# Refining a nanobody against TsaE

The starting design is a 125-residue nanobody modelled against TsaE, a tRNA threonylcarbamoyladenosine biosynthesis protein from Clostridia. All structures and binding effects here are computed, not measured.

Target sequence: MGTRSGIRKKTTKSAAQTVREGMKLAGELQPGDIVLLSGDLGAGKTHFTKGILKGLGAAEDAVSPSFTIVNEHRTGRVPLIHMDVYRLGDIDELYELGFEEYLTGEAVVVIEWADKFPELAELPGRVFSVDIRRRDDIDPDRREIRTRRPDGREDNKC

Starting nanobody: EVQLVESGGGLVEAGGSLRLSCVASGLSSNIDILAWFRQVPGQEREFVSHIELDDGSTYYADSVKGRFTISRDNAKNAMYLQMNELKPDDTAVYYCAAKAFIGTDDNDPKKYLFWGQGTQVTVSS

The two are predicted to dock like this:
Amino acid sequence: MGTRSGIRKKTTKSAAQTVREGMKLAGELQPGDIVLLSGDLGAGKTHFTKGILKGLGAAEDAVSPSFTIVNEHRTGRVPLIHMDVYRLGDIDELYELGFEEYLTGEAVVVIEWADKFPELAELPGRVFSVDIRRRDDIDPDRREIRTRRPDGREDNKC
Amino acid sequence: EVQLVESGGGLVEAGGSLRLSCVASGLSSNIDILAWFRQVPGQEREFVSHIELDDGSTYYADSVKGRFTISRDNAKNAMYLQMNELKPDDTAVYYCAAKAFIGTDDNDPKKYLFWGQGTQVTVSS
């Protein structure tokens, strides 16, 4: 039994606001952190990643790595490895691409479509999970962002 | 280690009721969703119901809405499925499952990492 992290909930009403939420998260990130992004097509995962890159001070902008699988961004205060696992058939393919090499602790790893492989949430270290949901029933520009931060409590006897 | 242990299955006549229990232990602090699935031999596992641990929100498959109720008891680390007005079509092995907060499709069994061994429910006509 340890201290349980709460889930932070936030509503955005534009792509720019979703980018800004990514910028805010970047302020909490350290080398070696893993950010797992989920949400349907068009939910804003890549906009959120653009925010993270901007918050890290990177010179380049994020584009979805859906074709390339992995994009590396090394101009900010911490390298960011941006992955999209949508096209992968199983988690073994991710490891065949050299995934473990990105877990060396020097970079932040951001993975889009991460819920395809639930094992990713059990990776060691600091894992952030971010779910971005469309609310077209209310407003086509509305997004609900739910964030689970890693448990950081000092008095955890575990 | 993570363990999910189901109980409460059995044989019941159509129109009857059963209450299933799932006792969870060893779950990491990352687990946020508990669910019930069911499976008939030769078929894929079918979503029945899930409950979100942070606020208690519940969801049900259309085939069980109004008849089944999911609940939990935090003090006992237990989840329950109250099944009323049972039909022969409800005959299946019922599984308890758990997942971390990741993704939007909590009805997809492929999104669940931890599973119990199942308990048989048989509804006779």

Numbering runs sequentially along each chain, not by an antibody scheme. The binder's CDR3 loop lies across the target's strands and helices: Phe101 meets target strand residues including Ile7, Arg146 and Arg148, while Ile102, Lys111, Leu113 and Phe114 reach the helical stretch from target Ala114 to Glu122. Acidic side chains in CDR1 and CDR2 pair with target Arg4, Lys9, Arg146 and Arg148.

Each round makes its replacements in the working design, the best so far.

## Round 1: Ser29 to Pro

For Ser29 to Pro, the model expects binding to rise. This CDR1 position keeps its backbone hydrogen bond to target Arg148, and the ring adds contact with target Arg153 and Glu154. Proline may also steady the loop by restricting its backbone. It joins the working design.

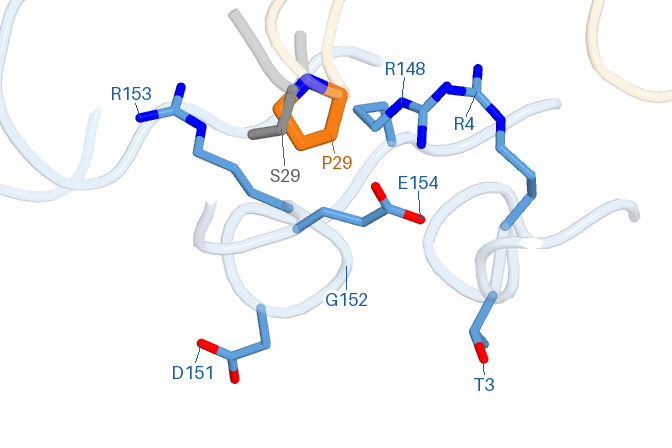
Ser29 to Pro near target Arg148, Arg153 and Glu154, with the old side chain gray, the new one orange and target residues blue. The close-ups each come from a single predicted structure, whose polar contacts are dashed; the text goes by what most predictions agree on, which may be fewer bonds.

## Round 2: Lys111 to Arg and Leu113 to Lys

The variant with Lys111 to Arg and Leu113 to Lys is dropped, as it is predicted to bind far worse. Previously, Lys111 forms a salt bridge with target Asp115, and Leu113 rests against target Glu119 and Glu122. Positive charges seem a natural match for these acids, yet the variant cannot be placed reliably, leaving the cause unclear.

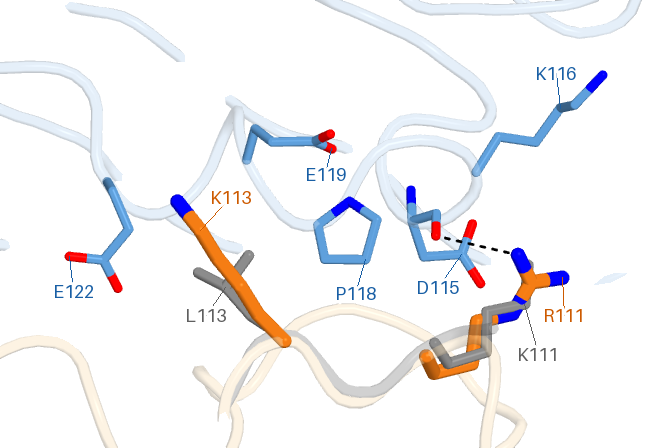
Lys111 to Arg and Leu113 to Lys near target Asp115, Glu119 and Glu122.

## Round 3: Ala100 to Pro and Lys111 to Leu

With Ala100 to Pro and Lys111 to Leu, the binder appears in the model to bind more tightly. Pro100 settles against target Ala121, which alanine only grazes. Leu111 gives up the salt bridge but lies against target Asp115 and Pro118. Nonpolar contact plausibly outweighs an exposed ion pair here, though the credit cannot be divided. Both replacements are kept.

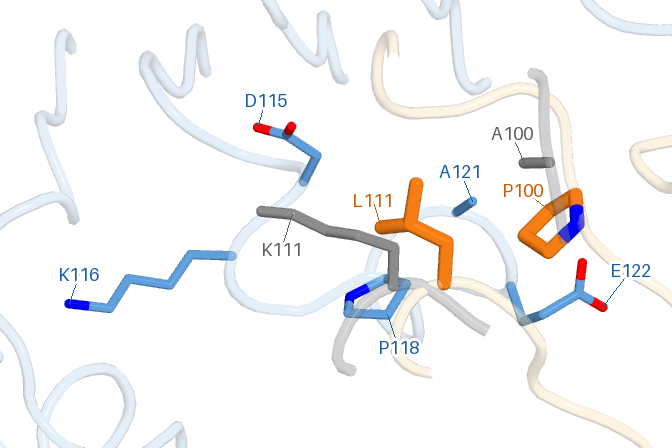
Ala100 to Pro and Lys111 to Leu near target Asp115, Pro118 and Ala121.

## Round 4: Asp54 to Glu

If Asp54 to Glu is applied, predicted binding stays about flat. The longer CDR2 side chain still touches target Ile7 and now hydrogen-bonds to target Ser5. An exposed hydrogen bond may merely replace one to water. Asp54 stays.

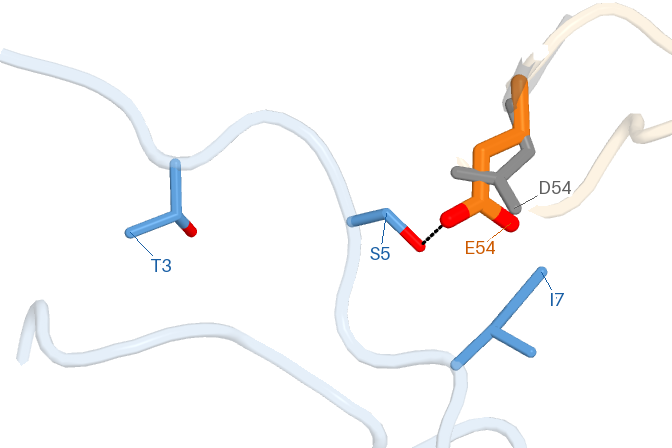
Asp54 to Glu beside target Ser5 and Ile7.

## Round 5: Thr104 to Trp and Leu111 to Lys

Against the working design, the variant with Thr104 to Trp and Leu111 to Lys loses on predicted affinity. Tryptophan spreads beyond target Asp131 to Ile132, Arg133 and Arg146, while binder Gly103 loses its hydrogen bond to target Ser38. Lysine regains the salt bridge to target Asp115 but leaves Pro118. Either replacement could be responsible, and neither is kept.

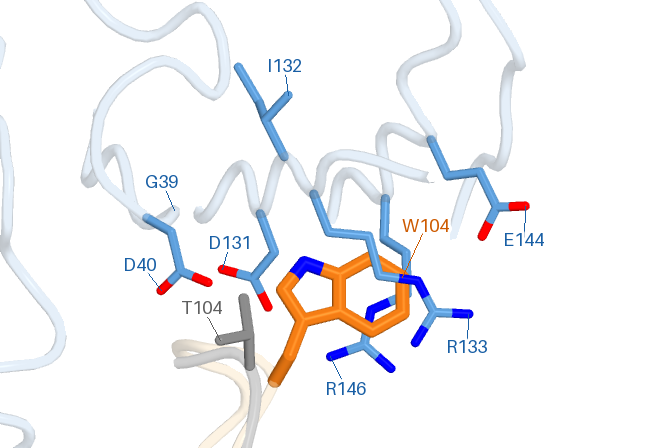
Thr104 to Trp among target Asp131, Ile132, Arg133 and Arg146.

## Round 6: Thr104 to Ser

Thr104 to Ser leaves computed affinity about the same. Without threonine's methyl group, the side chain only brushes target Asp131 and Arg133, so the earlier contact with Asp131 probably contributes little. Thr104 stays.

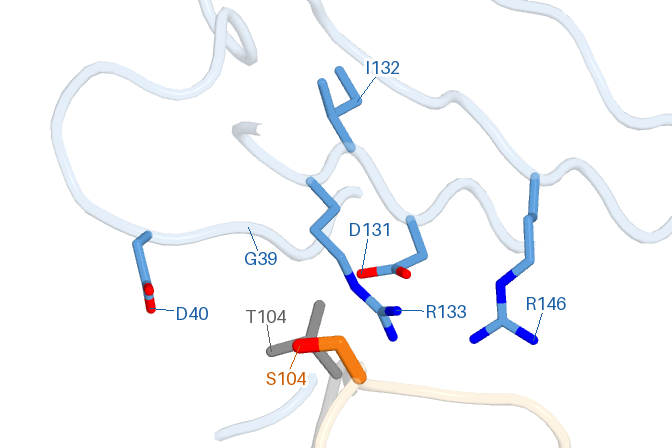
Thr104 to Ser near target Asp131 and Arg133.

## Round 7: Asn30 to Trp and Thr104 to His

For Asn30 to Trp with Thr104 to His, the model expects binding to fall sharply. Trp30 leans on target Ala121 and Glu122 but sacrifices asparagine's hydrogen bond to the Ala121 backbone, and binder Ser28 loses its bond to target Glu122. His104 gains one to target Asp40. Disrupted CDR1 bonding is a possible cause, but histidine's ring could also be costly. Both are discarded.

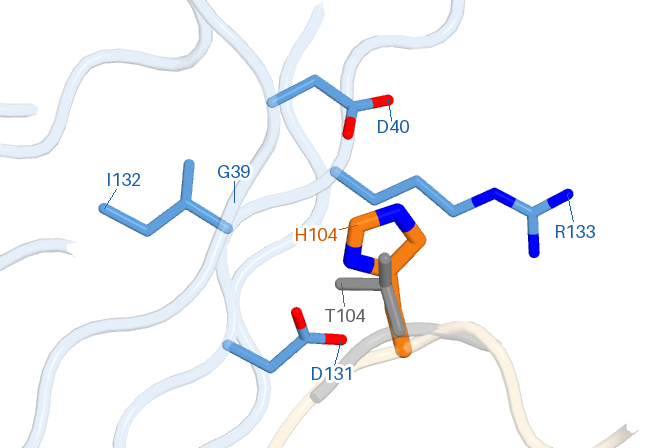
Thr104 to His near target Gly39, Asp40 and Asp131.

## Round 8: Gly103 to Ala and Thr104 to Ser

The variant with Gly103 to Ala and Thr104 to Ser is rejected, with far weaker predicted binding. Ala103 touches target Asp115 instead of making glycine's backbone hydrogen bond to target Ser38, while Ser104 bonds to target Asp131 and Arg146. Since serine alone is neutral in round 6, suspicion falls on alanine. The loop may need glycine's small size or backbone freedom.

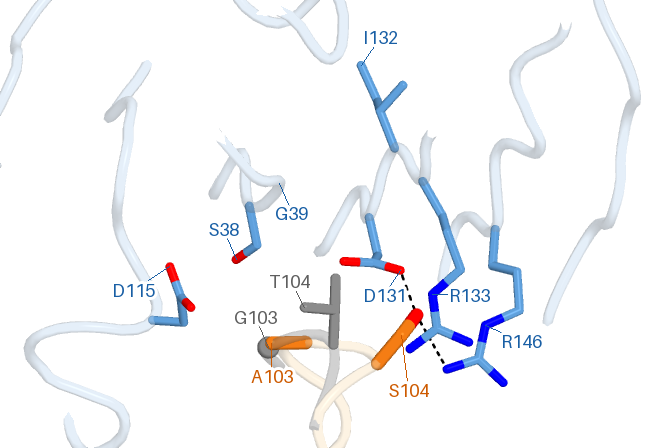
Gly103 to Ala and Thr104 to Ser near target Ser38, Asp115, Asp131 and Arg146.

## Round 9: Ile31 to Trp and Asp106 to Gln

With Ile31 to Trp and Asp106 to Gln, the modelled binder appears to bind about as tightly. Trp31 makes firmer contact with target Glu122, while position 106 shifts from skimming target Arg133 to skimming Arg146. CDR1 trades several hydrogen bonds for other polar contacts, so gains and losses may cancel. Neither is kept.

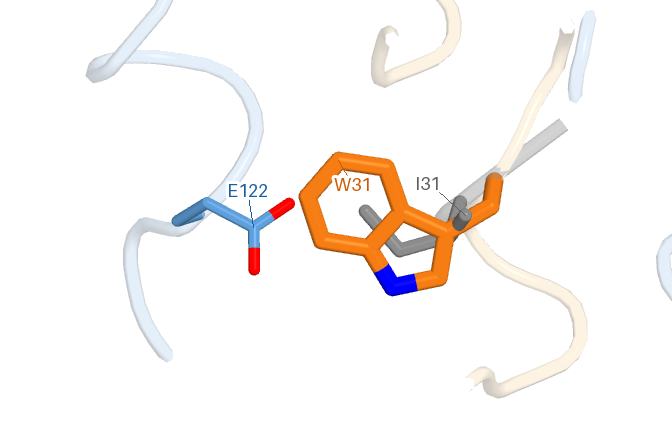
Ile31 to Trp beside target Glu122.

## Round 10: Asp108 to Gly

If Asp108 to Gly is applied, binding is expected to stay roughly level. Neither residue makes lasting contact with the target, which probably explains the indifference. Asp108 stays.

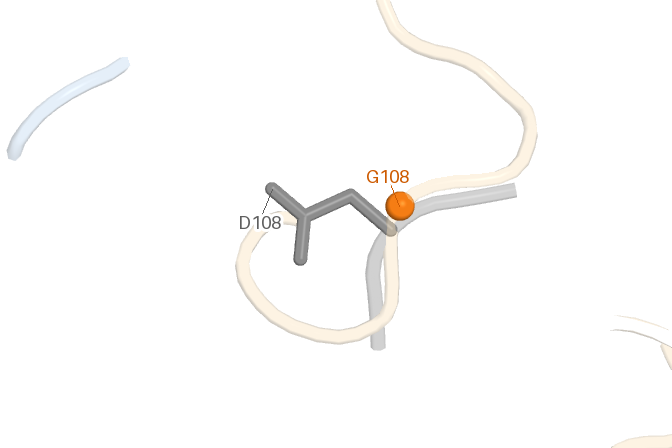
Asp108 to Gly, with no target residue close enough to draw.

## Round 11: Pro29 to Tyr and Ile102 to Tyr

Against the working design, Pro29 to Tyr with Ile102 to Tyr loses heavily on predicted affinity. The binder shifts, and the backbone hydrogen bond at position 29 moves from target Arg148 to Arg4. Tyr102 reaches target Leu36, Ser38 and Ser129, abandoning isoleucine's contacts with target Ala114, Pro118 and Ala121. That nonpolar patch may fit a compact side chain better, though either tyrosine could cause the shift. Both are discarded.

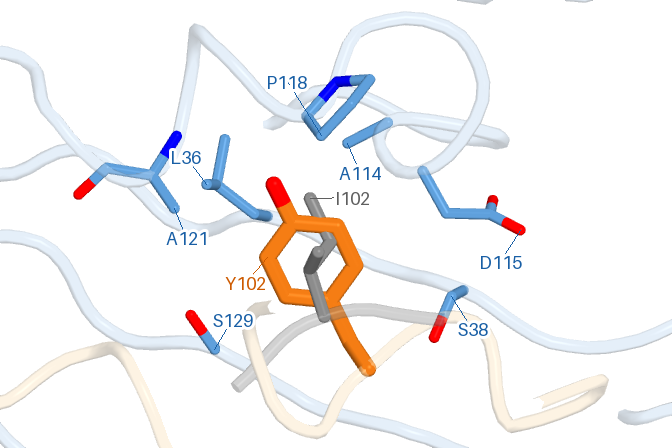
Ile102 to Tyr among target Leu36, Ser38, Ala114, Pro118 and Ala121.

## Round 12: Leu111 to Gln

Leu111 to Gln greatly worsens computed affinity. Glutamine hydrogen-bonds to target Asp115 but loses leucine's snug contact with Asp115 and Pro118. This single replacement suggests that nonpolar surface matters more here than a polar bond. Leu111 stays.

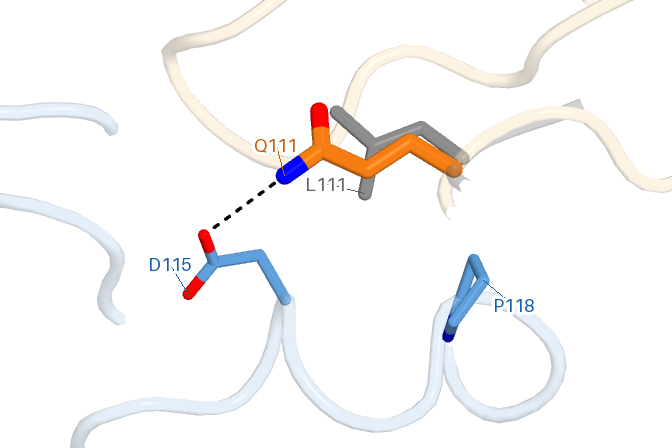
Leu111 to Gln beside target Asp115 and Pro118.

## Round 13: Asp54 to Glu and Phe114 to Tyr

For Asp54 to Glu with Phe114 to Tyr, the model expects stronger binding. Glu54 still touches target Ile7. Where phenylalanine simply rests against target Glu122, tyrosine offers a hydroxyl and forms a hydrogen bond. Binder Thr104 also gains a backbone bond to target Arg133. Because Glu54 alone is neutral in round 4, tyrosine is the likelier contributor. Both are carried forward.

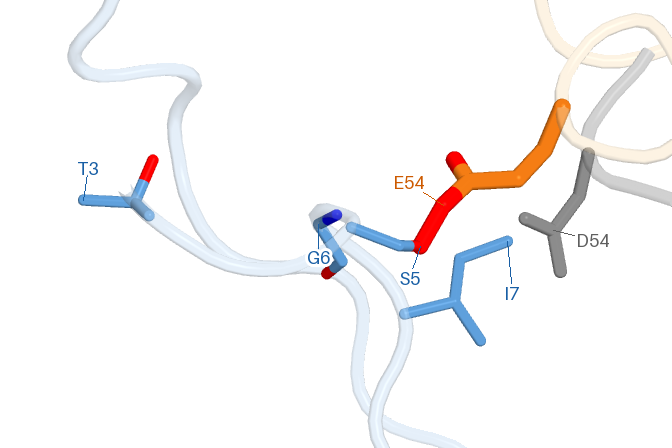
Asp54 to Glu near target Ser5, Gly6 and Ile7.

## Round 14: Asp106 to Asn and Tyr114 to Val

The variant with Asp106 to Asn and Tyr114 to Val is set aside, as it is predicted to bind worse. Uncharged Asn106 loses the salt bridge that aspartate now makes with target Arg133, and short Val114 no longer reaches target Glu122. Either loss could account for the decline.

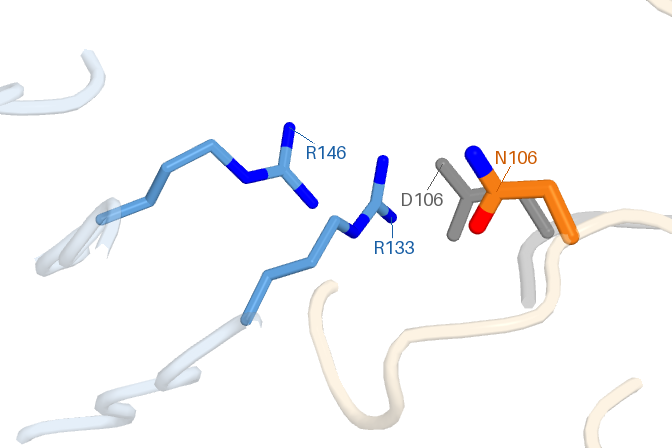
Asp106 to Asn near target Arg133 and Arg146.

## Round 15: Leu111 to Gln

With Leu111 to Gln in the updated working design, the binder appears to bind far less tightly in the model. Leucine's close contact with target Asp115 again becomes a hydrogen bond. The agreement with round 12 strengthens the case for a nonpolar residue, and Leu111 remains.

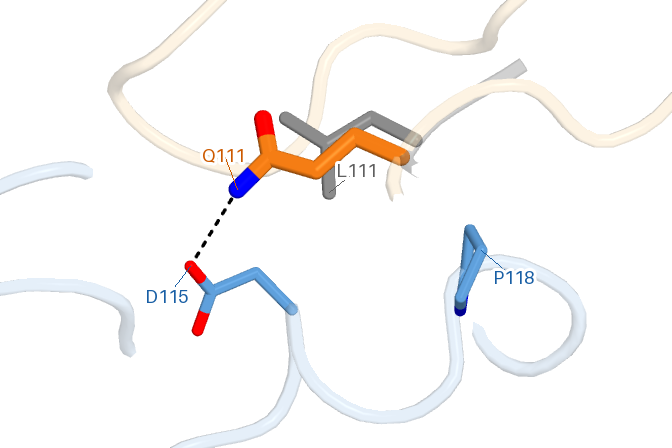
Leu111 to Gln near target Asp115 and Pro118.

## Round 16: Lys110 to Pro and Leu113 to Phe

If Lys110 to Pro and Leu113 to Phe are applied, predicted binding drops steeply. Beforehand, Lys110 only grazes target Pro118, while Leu113 nestles against target Pro118, Glu119 and Glu122. The variant has no dependable placement, so its contacts offer no explanation. Proline might distort the loop, or phenylalanine might crowd the helix. Neither is kept.

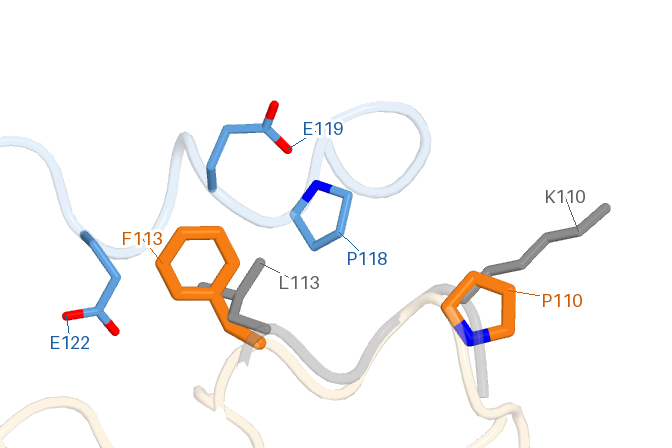
Lys110 to Pro and Leu113 to Phe near target Pro118, Glu119 and Glu122.

## Round 17: Glu52 to Arg

Against the working design, Glu52 to Arg roughly ties on predicted affinity. By now Glu52 has no steady target partner. Arginine brings a like charge near target Arg146 without evident penalty, perhaps because water screens it. Glu52 stays.

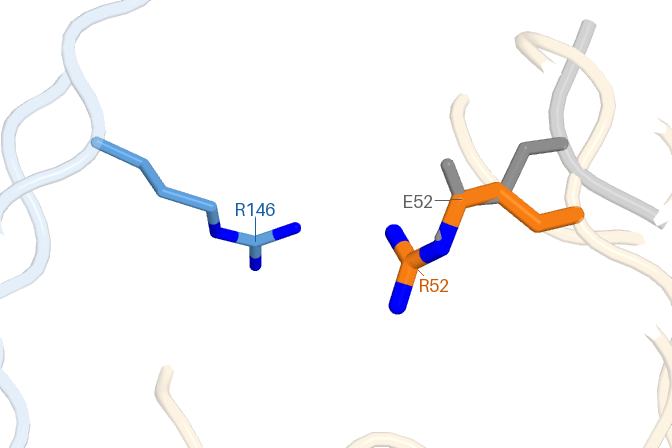
Glu52 to Arg near target Arg146.

## Round 18: Phe101 to Leu and Thr104 to Ile

Phe101 to Leu with Thr104 to Ile improves computed affinity. Leu101 retains contact with target Ile7, Arg146 and Arg148, and the backbone hydrogen bond to target Ser129. Ile104 keeps the backbone bond to target Arg133. Both touch less of the target than their predecessors, so their contacts do not explain the gain. The loop may seat better, as binder Ile102 now reaches target Leu36. Both are kept.

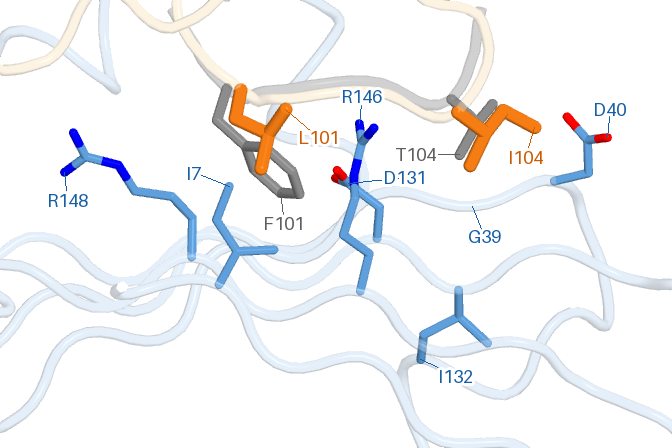
Phe101 to Leu and Thr104 to Ile near target Ile7, Asp131, Arg146 and Arg148.

## The final design

The round 18 variant is the best overall, with a confidently modelled interface and far stronger predicted binding than the start. It carries Ser29 to Pro, Asp54 to Glu, Ala100 to Pro, Phe101 to Leu, Thr104 to Ile, Lys111 to Leu and Phe114 to Tyr.

Final sequence: EVQLVESGGGLVEAGGSLRLSCVASGLSPNIDILAWFRQVPGQEREFVSHIELEDGSTYYADSVKGRFTISRDNAKNAMYLQMNELKPDDTAVYYCAAKPLIGIDDNDPKLYLYWGQGTQVTVSS

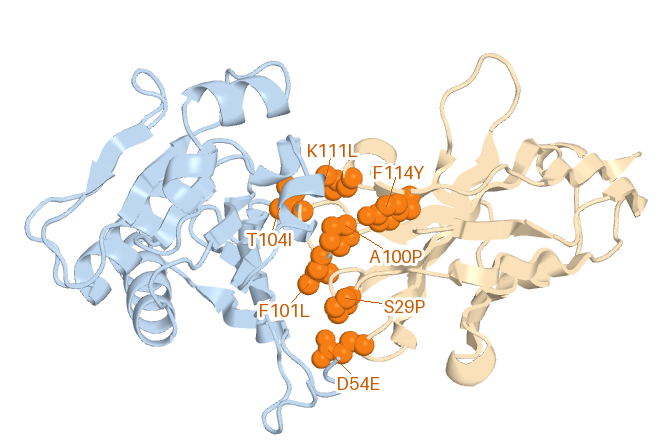
The final complex, with the target pale blue, the binder pale orange and side chains that differ from the start as orange spheres.

## What this target wants from a binder

The predictions favor nonpolar CDR3 side chains against the target's helical stretch from Ala114 to Glu122, despite its acidic residues. Binder Leu111 has the clearest support. Pro100, Ile102 and Leu113 complete this surface, though they are tested only in pairs of replacements. Beside them, binder Tyr114 supplies a hydrogen bond to target Glu122.

Along the target's strands, the predictions favor aliphatic residues at binder positions 101 and 104 around a glycine at 103, with backbone hydrogen bonds to target Ser129, Asp131, Arg133 and Arg146. In CDR1 they favor Pro29, whose backbone bonds to target Arg148, alongside polar Ser28 and Asn30 facing target Glu122. Binder positions 52, 54 and 108 tolerate the replacements tried.

The predictions argue against glutamine at binder position 111 and against adding a side chain at 103. More tentatively, they disfavor positive charges at 111 and 113, and new aromatic rings at 29, 30, 102, 104 and 113. Extra contacts or complementary charges alone do not reliably improve predicted binding to this target.